# Nanobody variants against an LprI-like domain

The starting design is a 112-residue nanobody (VHH) that sits mainly against the helices of its target, a lysozyme inhibitor LprI-like N-terminal domain-containing protein from Alphaproteobacteria. Every structure and binding outcome described here is computed, not measured.

Target sequence: MFALILVGSLLASSQVKPSSQAEVRDICSLQNFSQVAFGNCLKAYVGESATRLATAERDAVARIENWDEDVRYRAQARGALATSNAEFLRFRARECGFASALAGGSIGTAREHWQLACVYELNISRAASLDGFVAGLPQRGS

Starting nanobody: EVQLVESGGGLVQAGGSLRLSCVASGIIFGLNDMAWYRQPPGNERDWVATIIDDLTFYADSVKGRFTVSRDNAKNTLYLQMNSLEPEDTATYYCWDLQRRIWGQGTLVTVSS

This is the structural model for those sequences.
Amino acid sequence: MFALILVGSLLASSQVKPSSQAEVRDICSLQNFSQVAFGNCLKAYVGESATRLATAERDAVARIENWDEDVRYRAQARGALATSNAEFLRFRARECGFASALAGGSIGTAREHWQLACVYELNISRAASLDGFVAGLPQRGS
Amino acid sequence: EVQLVESGGGLVQAGGSLRLSCVASGIIFGLNDMAWYRQPPGNERDWVATIIDDLTFYADSVKGRFTVSRDNAKNTLYLQMNSLEPEDTATYYCWDLQRRIWGQGTLVTVSS
């Protein structure tokens, strides 16, 4: 069950969007008292962060394609972005595997929760970085 | 445009095995965050398995029998299904968590 059944719909108006592993774990602990409910909350945040990342990736492509620059340099930027996106996924897997390993001999669900929170944070941080990289590109017709 | 195409479905006897494939095409940077769902005849689509990086999660009804994996070099997601039961009869779909797109589905029929 991936949907948060009981938590987010009643009192969500005052919650600040988490930006770190600790913050997403803290938010998910507020009304998710079982390990299963806590894990499902983390999975839901990961899903939202994945969508945020995909949006940033699409926006970055669009801004590079509309960049007021010679087609040769736009093509180079597109290629560099594609490589960077692929390497980000490799880095995320390794980094969050490392974060999970620091749970040591803890029960497997604790390791999974650490890894999920790490994936969330890295997705949010990457999305913001991509937005920042392309925000200032001069656009055609502007 | 990203597209997902499942294959590997078919008719199999109870106790048998199948491996499903989901091939991604178009502009894609990896199949790191993917899921399998299934829709039994006349029923709603049910979650089967999720893979996020190296983490795998399974519905209780398939734990120990099904294994999700991927090969990013081939842009392919896999579902290995062992010890199949008639209750596993369904159309199986892959789902991309990041892009929120479905494949077209592949039918699995398990006969007794």
């Amino acid at each position: 069950m991936f949907a948060l059944i009981l938590v987010g719909s009643l009192l969500a108006s005052s919650q600040v969007k988490p930006s770190s592993q600790a913050e997403v774990r803290d938010i998910c602990s507020l009304q998710n008292f079982s390990q299963v409910a806590f894990g499902n909350c983390l999975k839901a945040y990961v899903g939202e962060s994945a969508t945020r990342l995909a949006t940033a990736e699409r926006d970055a492509v669009a801004r590079i394609e509309n960049w007021d620059e010679d087609v040769r340099y736009r093509a180079q930027a597109r290629g560099a972005l594609a490589t960077s996106n692929a390497e980000f996924l490799r880095f995320r897997a390794r980094e969050c595997g490392f974060a999970s390993a620091l749970a040591g001999g803890s029960i497997g669900t604790a390791r999974e929760h650490w890894q999920l929170a790490c994936v969330y944070e890295l997705n949010i941080s990457r999305a913001a970085s991509l937005d920042g990289f392309v925000a200032g590109l001069p656009q055609r017709g502007s | 445009e990203v597209q997902l195409v499942e294959s590997g479905g078919g008719l199999v006897q109870a106790g048998g095995s199948l491996r499903l494939s989901c091939v991604a095409s178009g502009i894609i940077f990896g199949l790191n965050d993917m899921a399998w769902y299934r829709q039994p005849p006349g029923n709603e689509r049910d979650w089967v398995a999720t893979i996020i990086d190296d983490l795998t999660f399974y519905a209780d009804s398939v734990k120990g029998r099904f294994t999700v994996s991927r090969d990013n070099a081939k842009n392919t997601l896999y579902l290995q299904m062992n010890s199949l039961e008639p209750e596993d009869t369904a159309t199986y779909y892959c789902w991309d968590l990041q892009r929120r797109i479905w494949g077209q589905g592949t039918l699995v029929t398990v006969s007794s």

Residues are numbered sequentially along each chain, not by an antibody scheme. The binder's D33 (CDR1) and D53 (CDR2) both form salt bridges with target R92, while its F29 and N32 rest on the same helix. Further along CDR2, D54, L55 and F57 cover a patch that includes target K43, E112, Q115 and L116. CDR3 reaches target A50 and T51, and the framework meets target F2.

Mutations are all in the binder. Each variant is built on and compared with the baseline, the best design up to that point.

## I52T

I52, in CDR2, only grazes target V46, L116 and V119. When I52T is applied, contact with the target should weaken sharply. The variant has no reliable docked position. Threonine is smaller and more polar, so it may fit poorly beside these hydrophobic residues or alter the loop's shape.

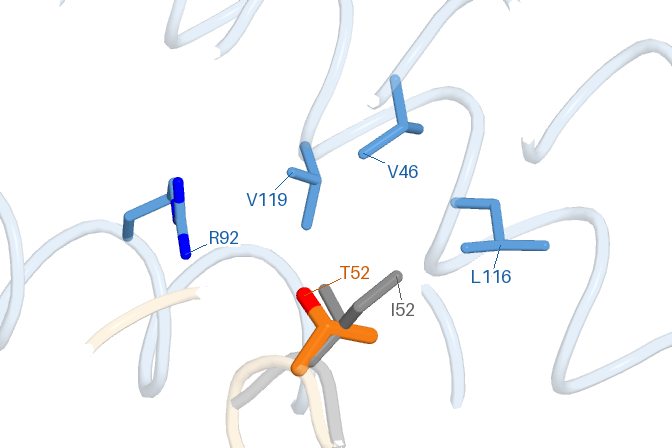
I52T overlaid on the baseline pose near target V46, R92, L116 and V119, with the old side chain gray, the new one orange and target residues blue. Throughout, dashed lines are the polar contacts of just the one model drawn; the discussion ignores those that don't recur across predictions.

## L97I

L97, in CDR3, makes slight contact with target T51. The predicted verdict on L97I is improved binding. Isoleucine brushes target A50 and A54, and binder R100 now packs against target R58. Moving the branch closer to the backbone may settle CDR3 more favorably against the helix. This variant becomes the baseline.

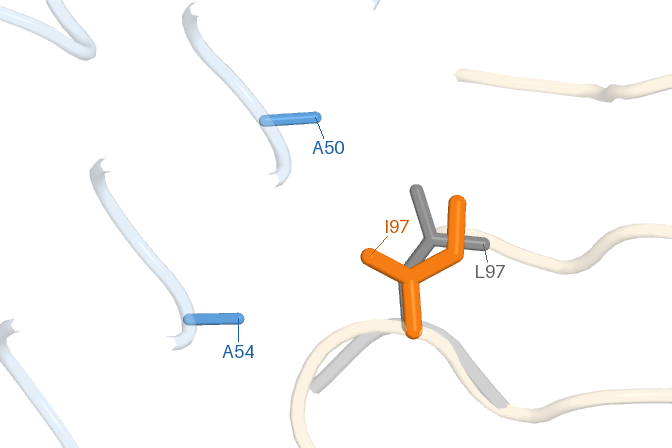
L97I beside target A50 and A54, with the old binder overlaid on the new pose.

## N32Q, D33L and D53E

N32 rests on target L89, D33 and D53 pair with target R92, and D53 also touches target A93. The predicted affinity of this triple variant comes out far behind the baseline. No convincing complex emerges. Removing one acid and lengthening the other could disrupt the pairing with R92, though the three effects cannot be separated here.

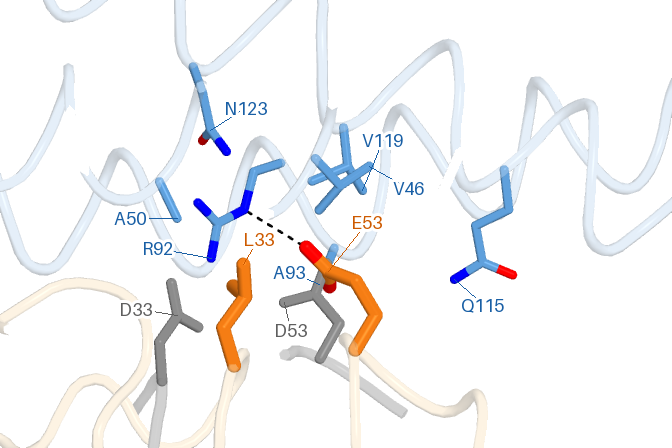
D53E and D33L near target V46, R92, A93 and V119.

## Q98N

Q98, in CDR3, lies against target E57 in the baseline. The binder bearing Q98N is expected to engage the target more tightly. Asparagine keeps that packing and adds a hydrogen bond to E57, probably because the shorter side chain puts its amide at a better distance from the carboxylate. Q98N joins L97I in the baseline.

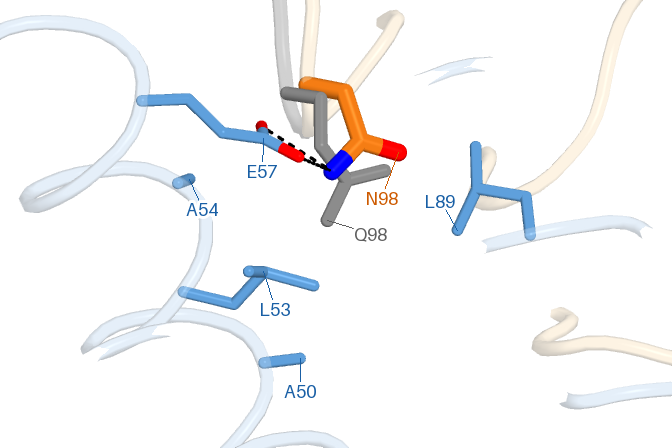
Q98N among target L53, A54, E57 and L89.

## F29I, N32D and F57S

F29 now lies on target T83 and A86, N32 touches target L89 and hydrogen-bonds to R92, and F57 covers target K43, V46 and L116. When these three mutations are introduced, the modelled complex is much weaker. Its arrangement is uncertain. Losing two aromatic rings is a plausible cause, but the added charge may also contribute.

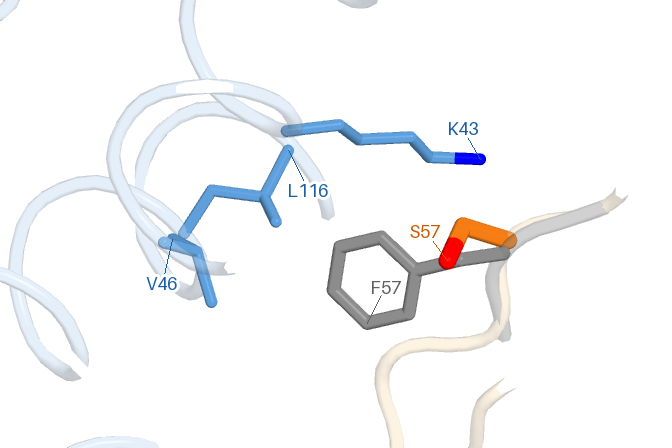
F57S overlaid on the baseline pose near target K43, V46 and L116.

## N98Y

N98 packs against target E57 and hydrogen-bonds to it. With N98Y applied, contact with the target should weaken greatly. Tyrosine lies on target L53 and N85 instead. The long ring apparently overshoots the place where a short amide meets E57, and its new packing does not compensate.

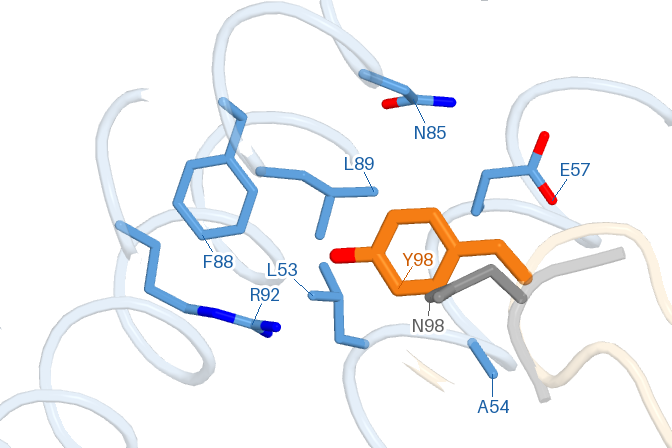
N98Y among target L53, E57, N85 and L89.

## F29Q

The CDR1 ring of F29 rests on target T83 and A86. The computed verdict on F29Q is greatly reduced binding. No dependable pose is found. These small target side chains probably offer a shallow surface that a flat ring covers better than a flexible, polar glutamine.

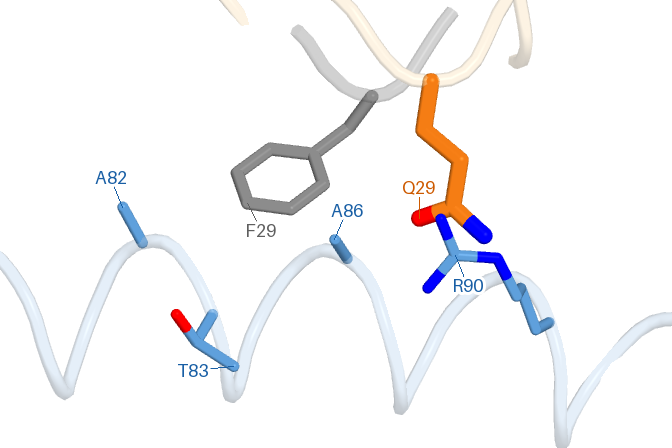
F29Q overlaid on the baseline pose near target T83 and A86.

## I52L

In this baseline, I52 lightly touches target V46, A50, R92 and V119. The predicted affinity of the I52L variant falls far behind. The binder cannot be placed with confidence. Leucine matches isoleucine in size and hydrophobicity, and threonine shares its early branching, so the position seems to need both bulk and shape. The faint contacts alone do not explain such sensitivity.

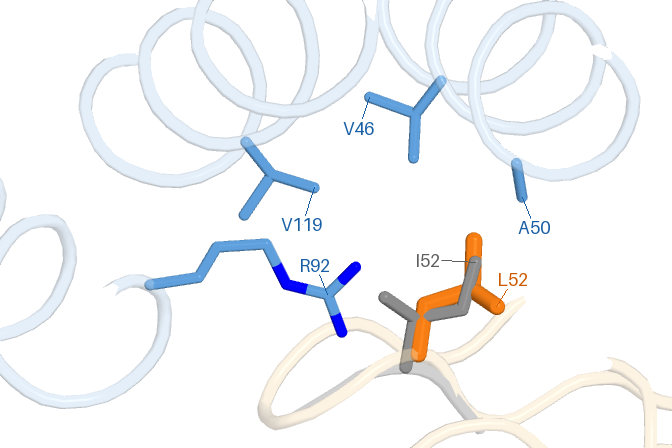
I52L overlaid on the baseline pose near target V46, A50, R92 and V119.

## D53W

D53 forms a salt bridge with target R92 and sits against target A93. The binder bearing D53W is predicted to engage the target far less tightly than the baseline does. It finds no well-defined position. Tryptophan removes a negative charge beside the arginine and adds considerable bulk, and either could be responsible.

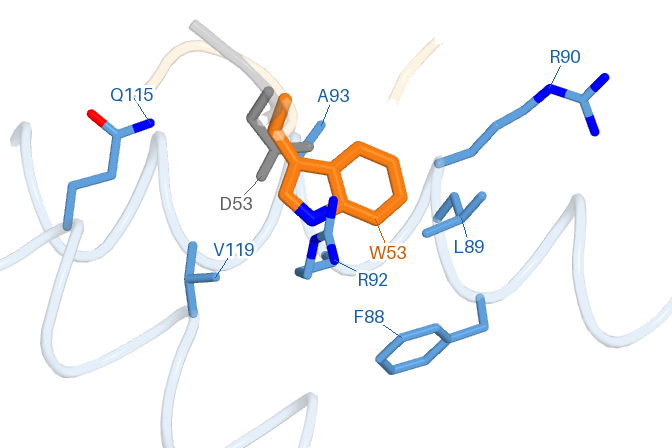
D53W overlaid on the baseline pose near target L89, R92 and A93.

## D54S

D54, in CDR2, hydrogen-bonds to target Q115. When D54S is introduced, the modelled complex is about as tight as before. Serine makes a hydrogen bond to the same residue, which suggests that a small polar group suffices and the charge is dispensable. With no clear gain, the baseline keeps D54.

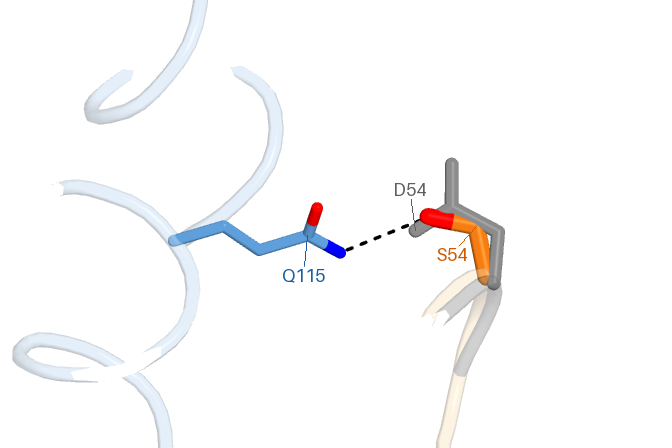
D54S beside target Q115.

## F29K

F29 covers target T83 and A86. Once F29K is applied, contact with the target should weaken substantially. Lysine makes no lasting contact, and binder N98 loses its packing on target E57. As with glutamine, a flexible side chain with a polar tip seems a poor substitute for the ring.

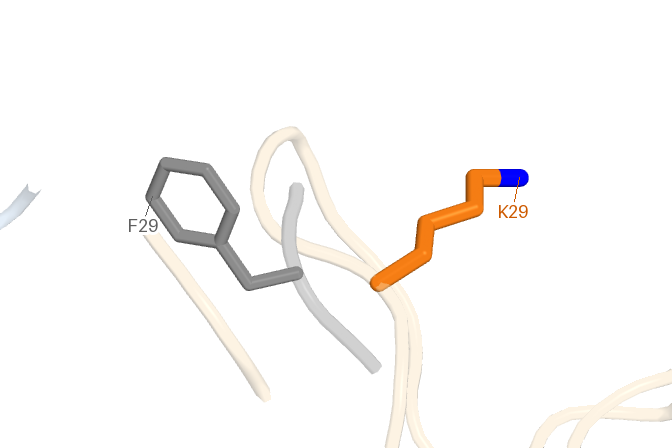
F29K with the old binder overlaid on the new pose and no target residue close enough to draw.

## N32V

N32, in CDR1, combines packing on target L89 with a hydrogen bond to target R92. The predicted verdict on N32V is reduced binding. Valine still touches L89 but cannot make the hydrogen bond, and binder N98 again loses its packing on target E57. Valine probably offers too little extra surface to repay those losses.

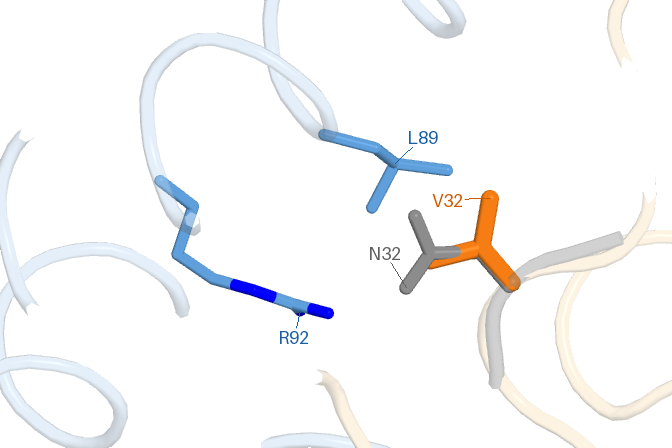
N32V beside target L89 and R92.

## D33L

D33 supplies CDR1's salt bridge to target R92. The computed affinity of the D33L variant comes out far behind the baseline. The binder docks differently, with leucine only skimming target V46 and R92. The charge pair therefore seems to help set the binder's orientation, and this mutation may have been enough to account for the result with N32Q and D53E.

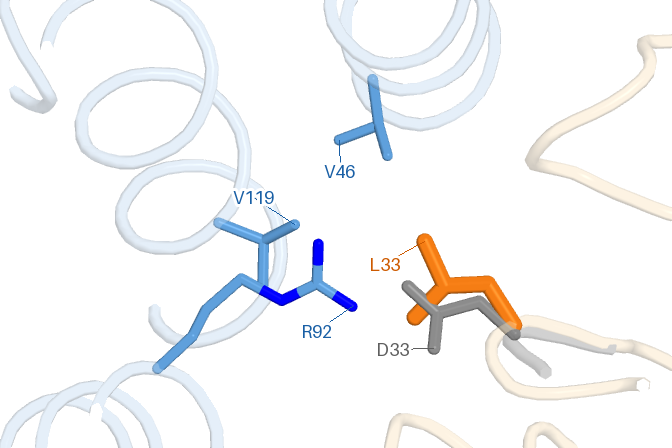
D33L near target V46, R92 and V119, with the old binder overlaid on the new pose.

## L55G

L55, in CDR2, nestles against target E112, Q115 and L116. The binder bearing L55G is expected to hold the target much less tightly. No trustworthy pose results. Glycine leaves no side chain to cover this stretch of helix and may also loosen the loop.

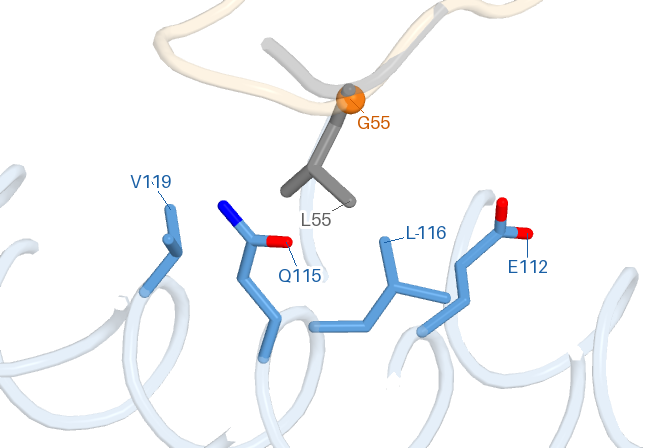
L55G overlaid on the baseline pose near target E112, Q115 and L116.

## D33F, D54N and N98Y

D33 pairs with target R92, while D54 and N98 hydrogen-bond to target Q115 and E57, respectively. When all three mutations are introduced, the predicted complex is far weaker. The docking is left unresolved. N98Y is costly by itself, and D33F removes the same charge as D33L, so the result says little about D54N.

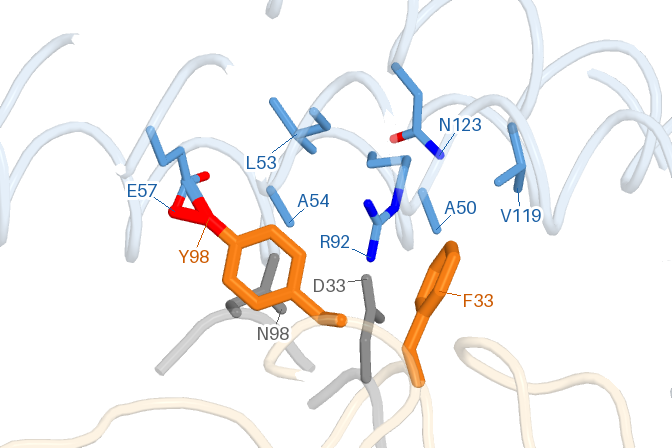
N98Y and D33F near target L53, E57, R92 and V119.

## L55T

L55 packs on target E112, Q115 and L116. When L55T is applied, contact with the target should weaken markedly. The variant does not settle into a reliable pose. Taken with glycine, threonine suggests that the position needs leucine's reach and nonpolar surface.

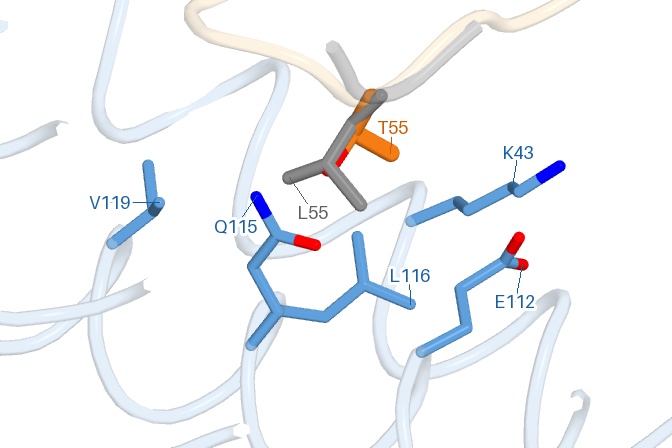
L55T overlaid on the baseline pose near target E112, Q115 and L116.

## F29P, T56Q and I97V

F29 lies on target T83 and A86, T56 in CDR2 makes a backbone hydrogen bond with target K43, and I97 brushes target A50 and A54. The computed verdict on this combination is much reduced binding. No credible placement emerges. Proline removes the ring and constrains CDR1, which would fit the earlier losses at position 29, but none of these mutations is tested alone.

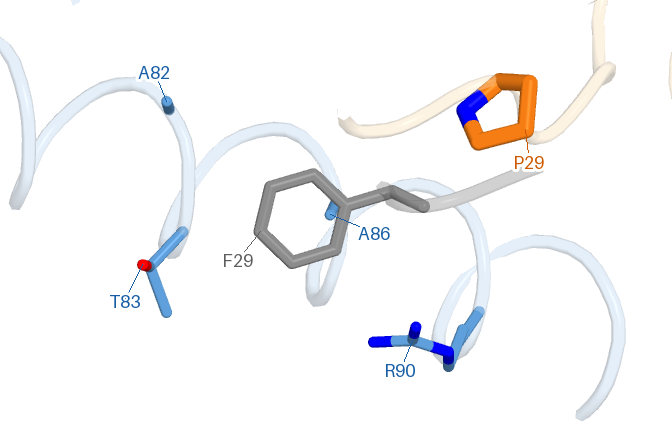
F29P overlaid on the baseline pose near target T83 and A86.

## F29Y, N32Y and R100D

F29 rests on target T83 and A86, and N32 contacts target L89 and R92. R100, in CDR3, packs against target R58, bringing two positive charges close together. The predicted affinity of this variant comes out ahead of the baseline.

Y29 keeps the ring's contacts. Y32 gives up the hydrogen bond to R92 but spreads across target L89 and R90, and D100 forms a salt bridge with R58. Elsewhere, binder W47 gains packing on target L6, I97 a backbone hydrogen bond with target R58, and N98 packing on target L89, while binder F57 leaves target L116. Turning repulsion into attraction and broadening the aromatic surface could both help, though the credit cannot be divided. All three mutations are kept.

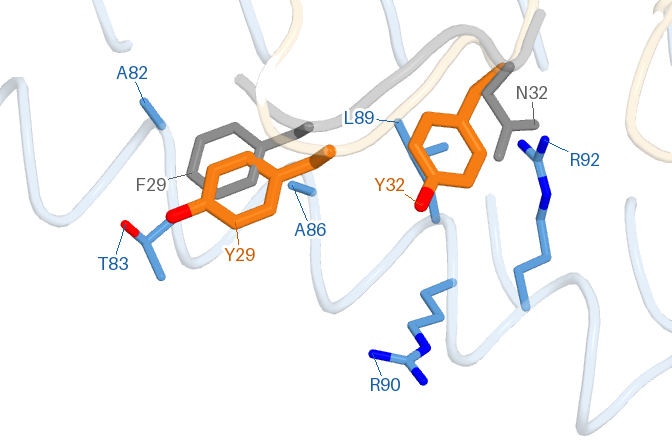
F29Y and N32Y along target T83, A86, L89 and R90.

## The resulting design

The best design overall carries F29Y, N32Y, L97I, Q98N and R100D. It is predicted to bind far better than the starting nanobody, and its interface is modelled with confidence.

Final sequence: EVQLVESGGGLVQAGGSLRLSCVASGIIYGLYDMAWYRQPPGNERDWVATIIDDLTFYADSVKGRFTVSRDNAKNTLYLQMNSLEPEDTATYYCWDINRDIWGQGTLVTVSS

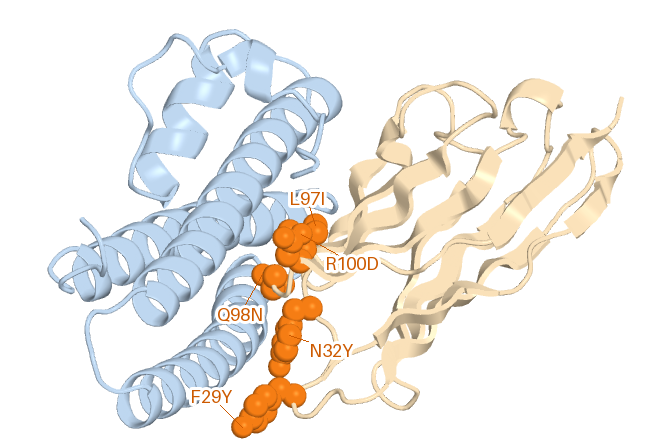
The whole final complex, with the target pale blue, the binder pale orange and side chains that differ from the start as orange spheres.

## What this target wants from a binder

The predictions favor aspartates at binder positions 33 and 53, both paired with target R92. Along the same helix, they favor an aromatic ring at 29 over target T83 and A86. Tyrosine at 32 fits over target L89 and R90, although it is tested only in combination.

In CDR2, the models prefer isoleucine at 52 and leucine at 55, the latter against target E112, Q115 and L116. Position 54 accepts either aspartate or serine as a partner for target Q115. F57 covers target V7, K43 and V46, but its importance is not isolated.

In CDR3, the preferred residues are isoleucine at 97 and asparagine at 98, which hydrogen-bonds to target E57. An acid at 100 complements target R58, again on evidence from a combined variant. Binder Y37, W47 and W95 also meet the target's N-terminal loop, though no mutation tests them.

The predictions argue against replacing either R92-facing acid with a hydrophobic residue, removing the ring at 29, shrinking L55, or putting valine at 32 or tyrosine at 98. They also caution against judging a position by its contacts alone, since even leucine in place of the lightly touching I52 is poorly tolerated.